# Shaping a nanobody against an NTF2-related export protein

The target is an NTF2-related export protein, or possibly one domain of it, from the fungal order Blastocladiales. The binder, a nanobody, sits on a largely helical surface bordered by strands and loops.

Target sequence: MPKEAIRTVIDLAAGAADSFVTSYFKFMDEQRASLRSLYKETSNISWNGTAYAGPAYREFYLSLPATKHVIDAYDAHPVLASATPDGNCCFQIIVHGTVKFANEKHARRFTSTFLLAPTPEQANLHYIANECLRFV

Starting nanobody: QVQLQESGGGLVQAGGSLRLSCKASGIISRFSRTTWYRQAPGKERELVALIRSSGRTRTVDSVKGRFTISRDNVQNTVYLEMNNLKPEDTAVYYCNAIGNYFPIYYWGQGTQVTVSS

Predicted complex (target, then binder):
């Protein structure tokens, strides 16, 4: 397999991660309701061990105290079985950082993973197919 | 729906210059980044240069010093100024934009650049 072929789709995944991570945590802290469209009926989330489908997770995070995220690092990679040079494929994103809940004195360290997938109706638009958050 | 249209390609002799344009139907400063890629026959598409919403730019080593990316927010256009062109720069050049808030990709149809020796 030519290394130049996979290099392009890895670059697109990095671009997706830059966009997604920057805006996702800013919205979670400042305009949480704006994240609604990223979660579909088919989205599956594990929040520190508790499972949610997309609609339930939207209700859940709206109920959380105000948050302040500090992102230490993130990275992304295309899912090789789905990789295409157009970026109309799945991307795996891993994020490390801390989150401070307004009702708590100390920030919690967390790791989150996201699987971004093309929407069925619009392949160039991604949504959160899977998410896993773990406090560490 | 955002559309991207590339223009400015053509035939040029080695050592010559071209300026590519990528005009967007939407507000181009609202993209997290806009990127020029190129694809030579039989090769995979490769990144050439990018400009972020902040205005920060990056160019790959093979074209550093010869190509410059810039943005005009009034005209909703991103440019690629290509100087000292070489035959190995021959490719179809594609404009790509990535949305600021939701991961969404837009691609142009491409513009051919041919550099003769």
């Amino acid at each position: 397999m030519p290394k130049e072929a996979i290099r392009t789709v890895i670059d697109l995944a990095a671009g997706a991660a830059d966009s997604f991570v920057t805006s996702y945590f800013k919205f979670m802290d400042e305009q949480r309701a704006s994240l609604r469209s990223l979660y579909k009926e088919t989205s599956n989330i594990s929040w520190n061990g508790t499972a949610y489908a997309g609609p339930a997770y939207r209700e859940f995070y709206l109920s959380l105290p105000a948050t302040k995220h500090v992102i230490d690092a993130y990275d992304a990679h295309p899912v090789l079985a789905s990789a295409t040079p157009d970026g109309n494929c799945c991307f795996q994103i891993i994020v490390h950082g801390t989150v401070k809940f307004a009702n708590e004195k100390h920030a919690r360290r967390f790791t989150s993973t996201f699987l971004l997938a093309p929407t069925p109706e619009q392949a160039n638009l991604h949504y959160i197919a899977n998410e896993c958050l773990r406090f560490v | 729906q955002v559309q991207l249209q590339e223009s400015g390609g053509g035939l040029v002799q080695a050592g010559g210059s071209l300026r590519l344009s990528c005009k967007a139907s939407g507000i181009i400063s609202r993209f997290s980044r806009t990127t020029w890629y190129r694809q030579a026959p039989g090769k995979e598409r490769e990144l050439v240069a990018l400009i972020r919403s902040s205005g920060r730019t990056r160019t790959v080593d093979s074209v550093k010093g010869r190509f410059t990316i810039s943005r005009d927010n009034v005209q909703n256009t991103v440019y690629l100024e290509m100087n000292n062109l070489k035959p190995e720069d021959t490719a179809v050049y594609y404009c790509n934009a990535i949305g600021n808030y939701f991961p969404i990709y837009y691609w142009g149809q491409g513009t051919q650049v041919t550099v003769s020796s």

The target's site runs from a charged helical patch (E4, R7, D11), past small G15 and A16 and polar S19, to a mostly hydrophobic region (F20, F27, L38, F91, L116) beside the segment from N124 to H126. Numbering is sequential along each chain, not by an antibody scheme.

All structures are models, and their estimated binding effects have not been tested by experiment. Each variant is compared with the reference, the best design so far.

## R to M at position 33, R to Y at 52, P to I at 103

What follows from one substitution in each of the nanobody's three CDR loops?

The variant is predicted to bind far more tightly and becomes the reference. In CDR1, R33 forms a salt bridge with target D11, whereas M33 lies against D11 and L12. In CDR2, R52 pairs with target D18, whereas Y52 hydrogen-bonds to D11 and touches A14.

In CDR3, I103 keeps proline's contacts with target F20, L116 and H126 and adds A16 and F91, suggesting a better-filled hydrophobic pocket. The pose also shifts, and this comparison alone cannot divide the credit.

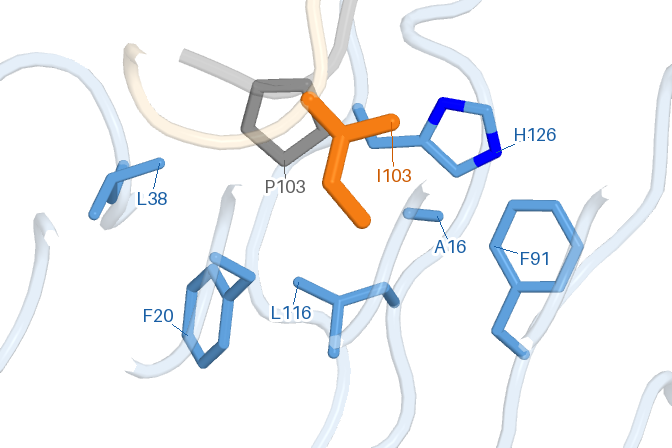
P to I at position 103, with the old side chain gray, the new one orange, and target residues including A16, F20 and F91 blue. Only one of the repeated predictions is pictured each time, with dashes for its possible hydrogen bonds; the text counts only contacts that most of the models share.

## R to Y at position 58, I to R at 104

What if CDR2 gives up an arginine and CDR3 gains one?

Predicted binding is far weaker, so the reference stays. There, binder R58 forms salt bridges with target E4 and D11, and binder I104 rests on target L125. Tyrosine cannot pair charges, and arginine probably suits a leucine neighbor poorly, but the variant has no reliable pose to inspect.

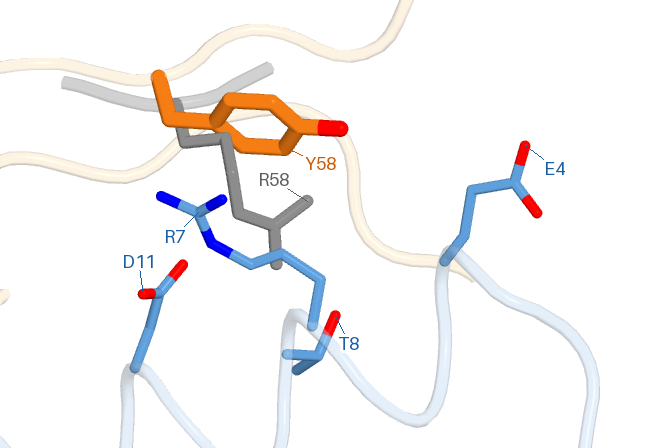
R to Y at position 58, with target E4, R7, T8 and D11.

## I to P at position 103

How does restoring only the CDR3 proline affect binding?

This variant is predicted to bind far more weakly and is dropped. P103 still touches target A16 and F20 but loses F91, L116 and H126, including the backbone hydrogen bond to H126. Binder Y101 and F102 also lose backbone bonds. Isoleucine therefore matters in its own right, probably by filling the pocket and steadying the loop.

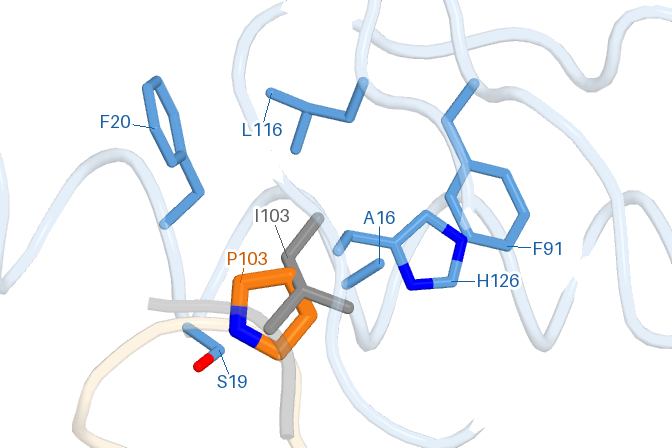
I to P at position 103, with target A16, F20, F91, L116 and H126.

## S to T at position 32, G to R at 99

What do larger residues do at these CDR1 and CDR3 positions?

Much weaker binding is predicted, and neither is kept. In the reference, binder S32 hydrogen-bonds to the backbone of target G15, and the backbone of binder G99 bonds to target S19. Such a close approach to the helix may leave little room, although the variant cannot be placed with confidence.

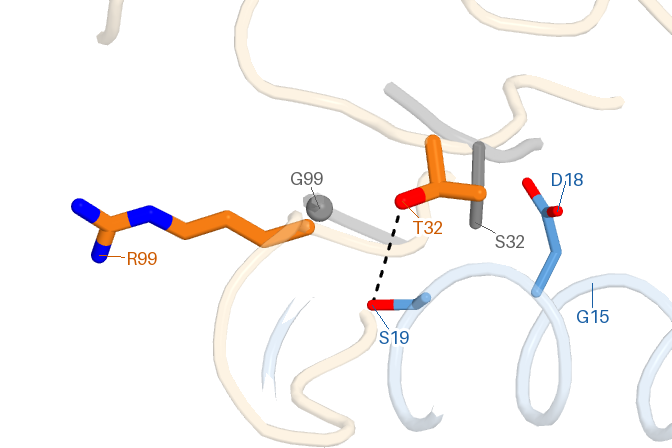
S to T at position 32 and G to R at 99, with target G15, D18 and S19.

## S to P at position 32, I to N at 103, I to R at 104

How does a CDR1 proline fare alongside two polar residues in CDR3?

The combination is predicted to bind far more weakly and is set aside. No dependable pose emerges. Chemically, proline lacks the hydroxyl that serine offers target G15, while the other substitutions replace hydrophobic groups facing target F20 and L125. Any of these could contribute.

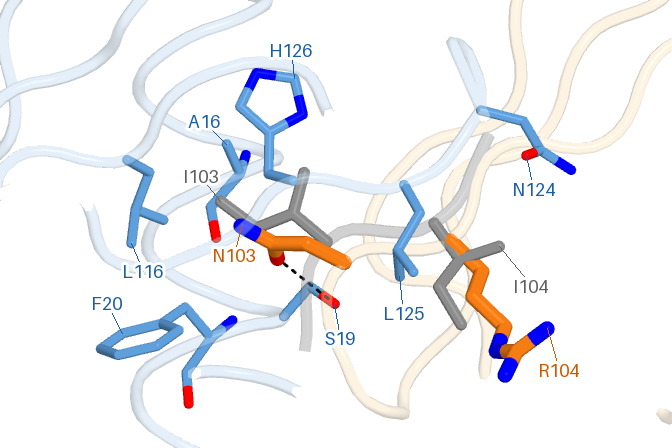
I to N at position 103 and I to R at 104, with target F20, L116, L125 and H126.

## I to N at position 103

What does the asparagine do alone?

It is enough to make predicted binding far weaker, and the reference holds. Asparagine is close to isoleucine in size, but its amide needs hydrogen-bond partners that the side chains of target A16, F20, F91 and L116 cannot supply. That mismatch is a likely cause, though the variant's placement is uncertain.

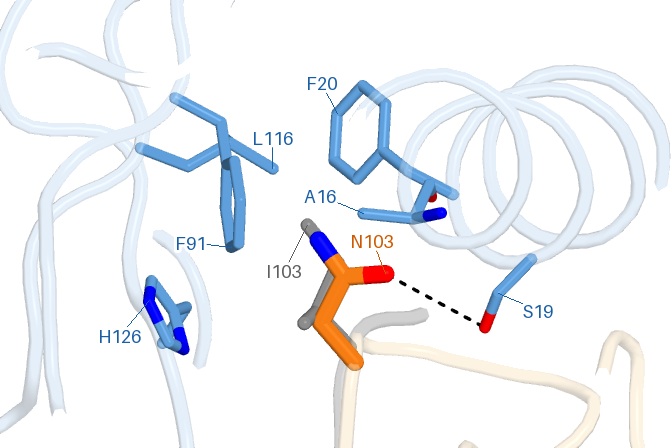
I to N at position 103, with target A16, F20, F91 and L116.

## Y to R at position 101, Y to T at 105

What happens when two CDR3 tyrosines are replaced?

The nanobody is predicted to bind more tightly, and both substitutions enter the reference. Like the tyrosine before it, R101 lies against target F27 and bonds through its backbone to S19. Binder T105 gives up ring contacts with target F91, N124 and H126, keeps its backbone bonds to N124, and adds a side-chain hydrogen bond to that residue's backbone.

The short hydroxyl-bearing side chain may suit this loop edge. However, binder Y37, Y52 and R58 lose contacts, and neither substitution is tested alone.

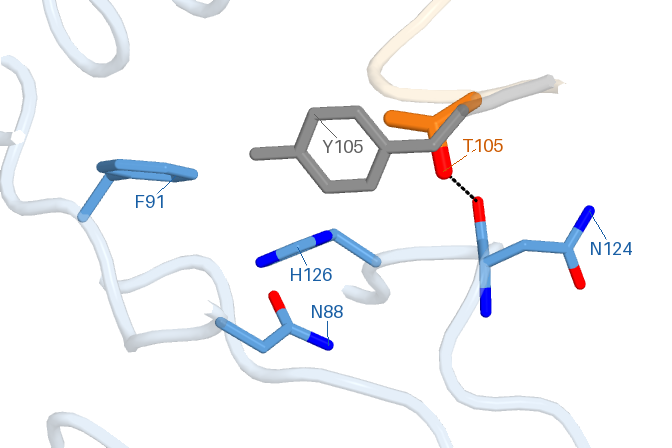
Y to T at position 105, with target N88, F91, N124 and H126.

## S to K at position 53

What is the effect of a lysine at this CDR2 position?

Tighter binding is predicted, so K53 is carried forward. Neither serine nor lysine touches the target consistently. Elsewhere, framework Y37 gains packing and a hydrogen bond with target D86. Added positive charge might complement the helix's acidic residues, but no direct contact explains the gain.

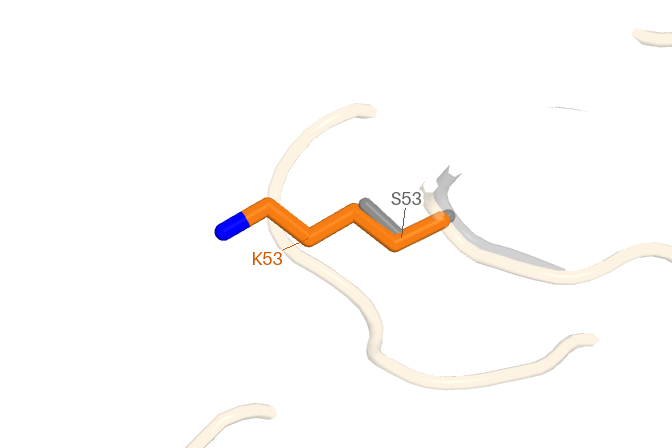
S to K at position 53, with no target residue near enough to draw.

## M to Y at position 33, I to Y at 104

How do tyrosines compare with these aliphatic residues in CDR1 and CDR3?

The pair is predicted to bind far more weakly and is discarded. In the reference, binder M33 fits against target D11 and L12, and binder I104 against target L125. A rigid ring may crowd the helix where flexible methionine fits, but without a trustworthy pose the cause stays open.

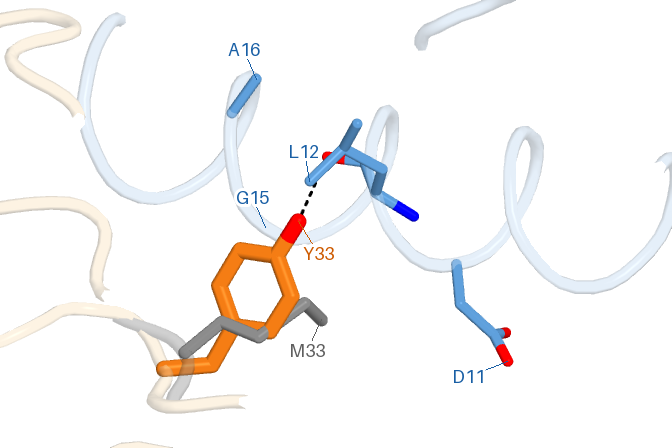
M to Y at position 33, with target D11, L12, G15 and A16.

## S to Q at position 32, I to V at 103, I to F at 104

What comes of resizing one polar CDR1 residue and two hydrophobic CDR3 residues?

Binding is predicted to weaken, leaving the reference unchanged. Binder Q32 touches target D18 and S19 but lacks serine's bond to G15. Binder V103 keeps target A16, F20 and H126 yet no longer reaches F91 or L116, while binder F104 meets target L125 just as isoleucine does. The missing bond and a less filled pocket are both plausible costs.

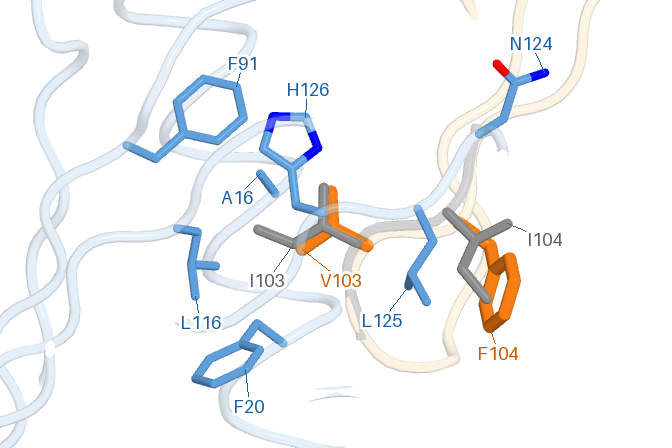
I to V at position 103 and I to F at 104, with target F20, F91, L116 and L125.

## Y to W at position 52, I to L at 98

How do two conservative substitutions in CDR2 and CDR3 fare?

This variant is predicted to bind more weakly and is not adopted. Binder W52 hydrogen-bonds to the backbone of target D11, whereas tyrosine bonds to its side chain. Binder L98 keeps target G15 but trades A16 for S19. Binder M33 and L50 also lose target D11, and binder S32 loses its bond to target G15, suggesting that the fit along this helix is sensitive to shape.

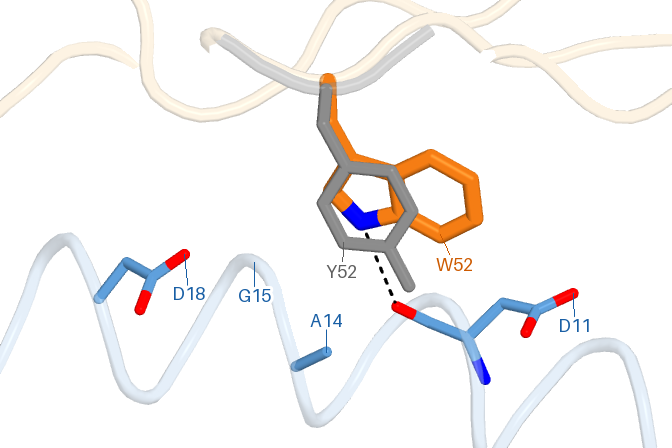
Y to W at position 52, with target D11, A14, G15 and D18.

## M to R at position 33, R to Y at 101, I to P at 103

What if three starting residues return to CDR1 and CDR3?

The prediction is for far weaker binding, and the reference stands. Binder R33 regains its salt bridge with target D11 but leaves L12. Binder Y101 keeps target F27 without the backbone bond to S19, and binder P103 loses target A16 and F91 as the pose shifts. The salt bridge apparently cannot offset the losses, which agrees with the result for proline alone.

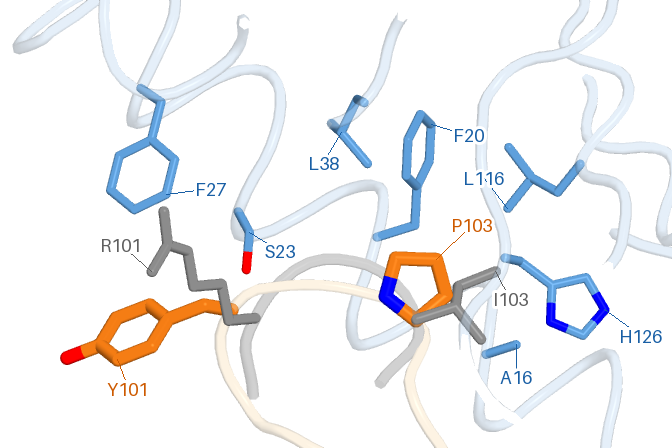
I to P at position 103 and R to Y at 101, with target A16, F20, F27 and H126.

## N to D at position 100

What does exchanging an amide for a carboxylate do in CDR3?

The variant is predicted to bind far more weakly, so N100 stays. Either residue only grazes target S19 and S23, so local contacts do not explain the drop. Farther off, binder Y37 loses target D86, and binder Y52 no longer packs against target D11. Negative charge may be unwelcome near a helix that carries D11 and D18.

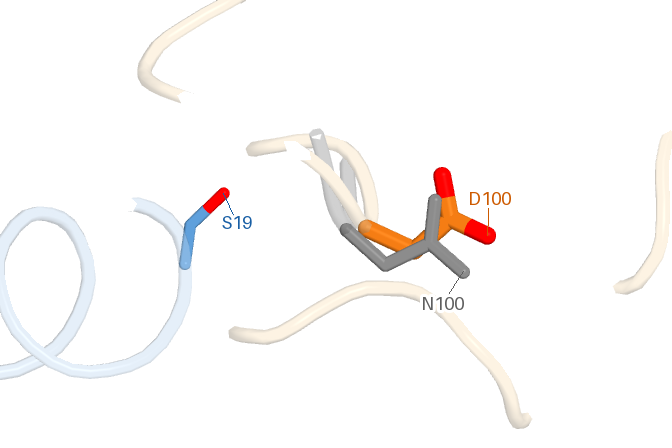
N to D at position 100, with target S19.

## I to L at position 104, T to G at 105

How does the end of CDR3 respond to leucine and glycine?

Predicted binding falls sharply, and both are left behind. Binder L104 loses isoleucine's contact with target L125 and only brushes N124. Binder G105 preserves the backbone bonds to target N124 but has no side chain. Lost packing and a more flexible backbone could each loosen this segment.

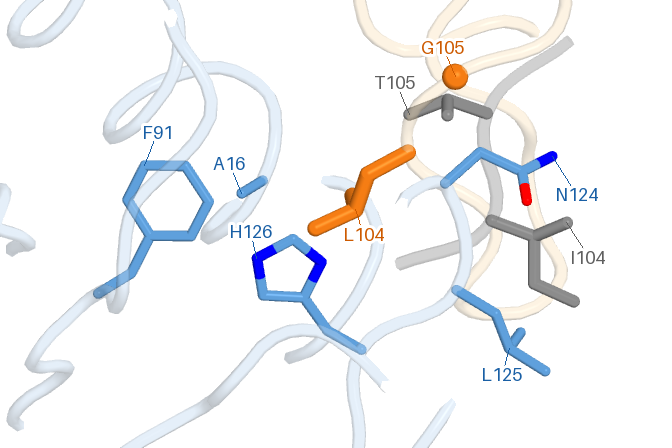
I to L at position 104 and T to G at 105, with target N124, L125 and H126.

## S to G at position 32, F to M at 102, I to F at 103

What if the CDR3 phenylalanine moves along by one place while CDR1 gains a glycine?

The result is predicted to bind far more weakly and is not retained. In the reference, binder F102 nestles among target S23, Y24, F27, L35 and L38. Methionine may fill that aromatic-rich space less well, a ring may overfill the pocket that holds binder I103, and glycine has no hydroxyl for target G15. The pose is too uncertain to distinguish these possibilities.

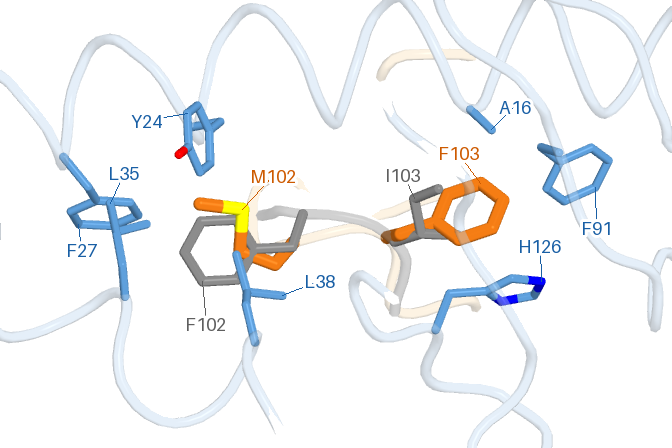
F to M at position 102 and I to F at 103, with target Y24, F27, L38 and F91.

## R to Q at position 58, T to K at 59, I to S at 104

What follows when a CDR2 positive charge moves next door and CDR3 gains a serine?

Far weaker binding is expected, and the reference remains. Glutamine cannot reproduce the salt bridges from binder R58 to target E4 and D11, and the lysine replaces a threonine with no stable target contact. Serine also offers little to target L125. No convincing pose is found, and since both variants at position 58 also alter 104, their effects cannot be separated.

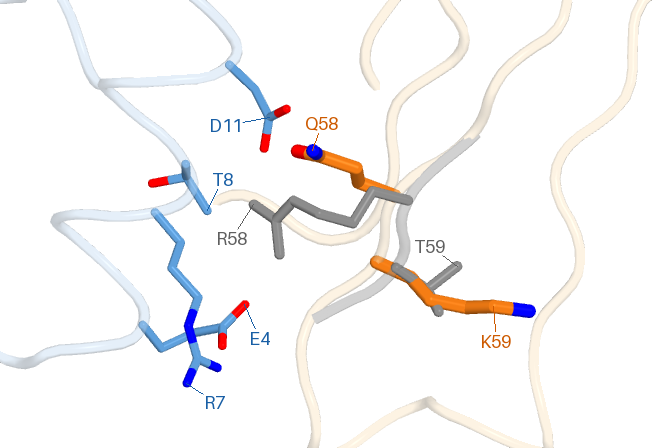
R to Q at position 58 and T to K at 59, laid onto the reference's pose, with target E4, R7, T8 and D11.

## The final design

The best design overall carries M33, Y52, K53, R101, I103 and T105. It is predicted to bind far more tightly than the starting nanobody, with a confidently modeled interface.

Final nanobody: QVQLQESGGGLVQAGGSLRLSCKASGIISRFSMTTWYRQAPGKERELVALIYKSGRTRTVDSVKGRFTISRDNVQNTVYLEMNNLKPEDTAVYYCNAIGNRFIITYWGQGTQVTVSS

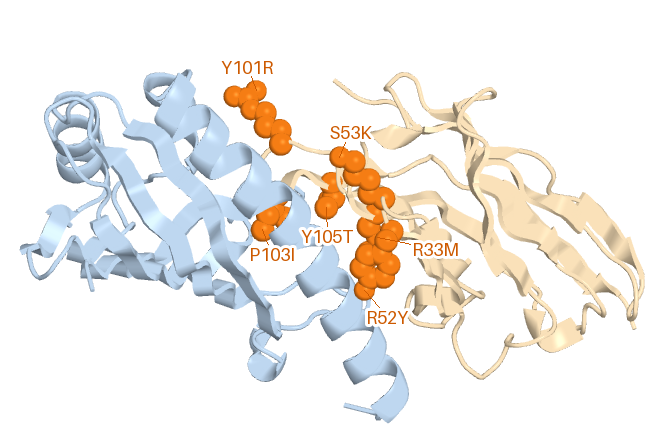
The final complex, with the target pale blue, the binder pale orange, and side chains that differ from the start as orange spheres.

## What this target wants from a binder

The predictions favor a hydrophobic CDR3 held by backbone hydrogen bonds to target S19, N124 and H126. The clearest preference is isoleucine at binder position 103, reaching target A16, F20, F91 and L116. Combined substitutions also support aromatic F102, branched I104, and R101 together with T105.

Along the target's helix, the models favor small binder residues at 32 and 99, aliphatic M33 and I98, the hydroxyl of Y52 facing target D11, and positive R58 facing target E4 and D11. These preferences also rest on grouped substitutions. Binder K53 improves predicted binding by itself, without a steady contact.

The predictions argue against proline or asparagine at binder position 103 and aspartate at 100. Less directly, they discourage extra bulk against the helix and giving up hydrophobic contact with target L125.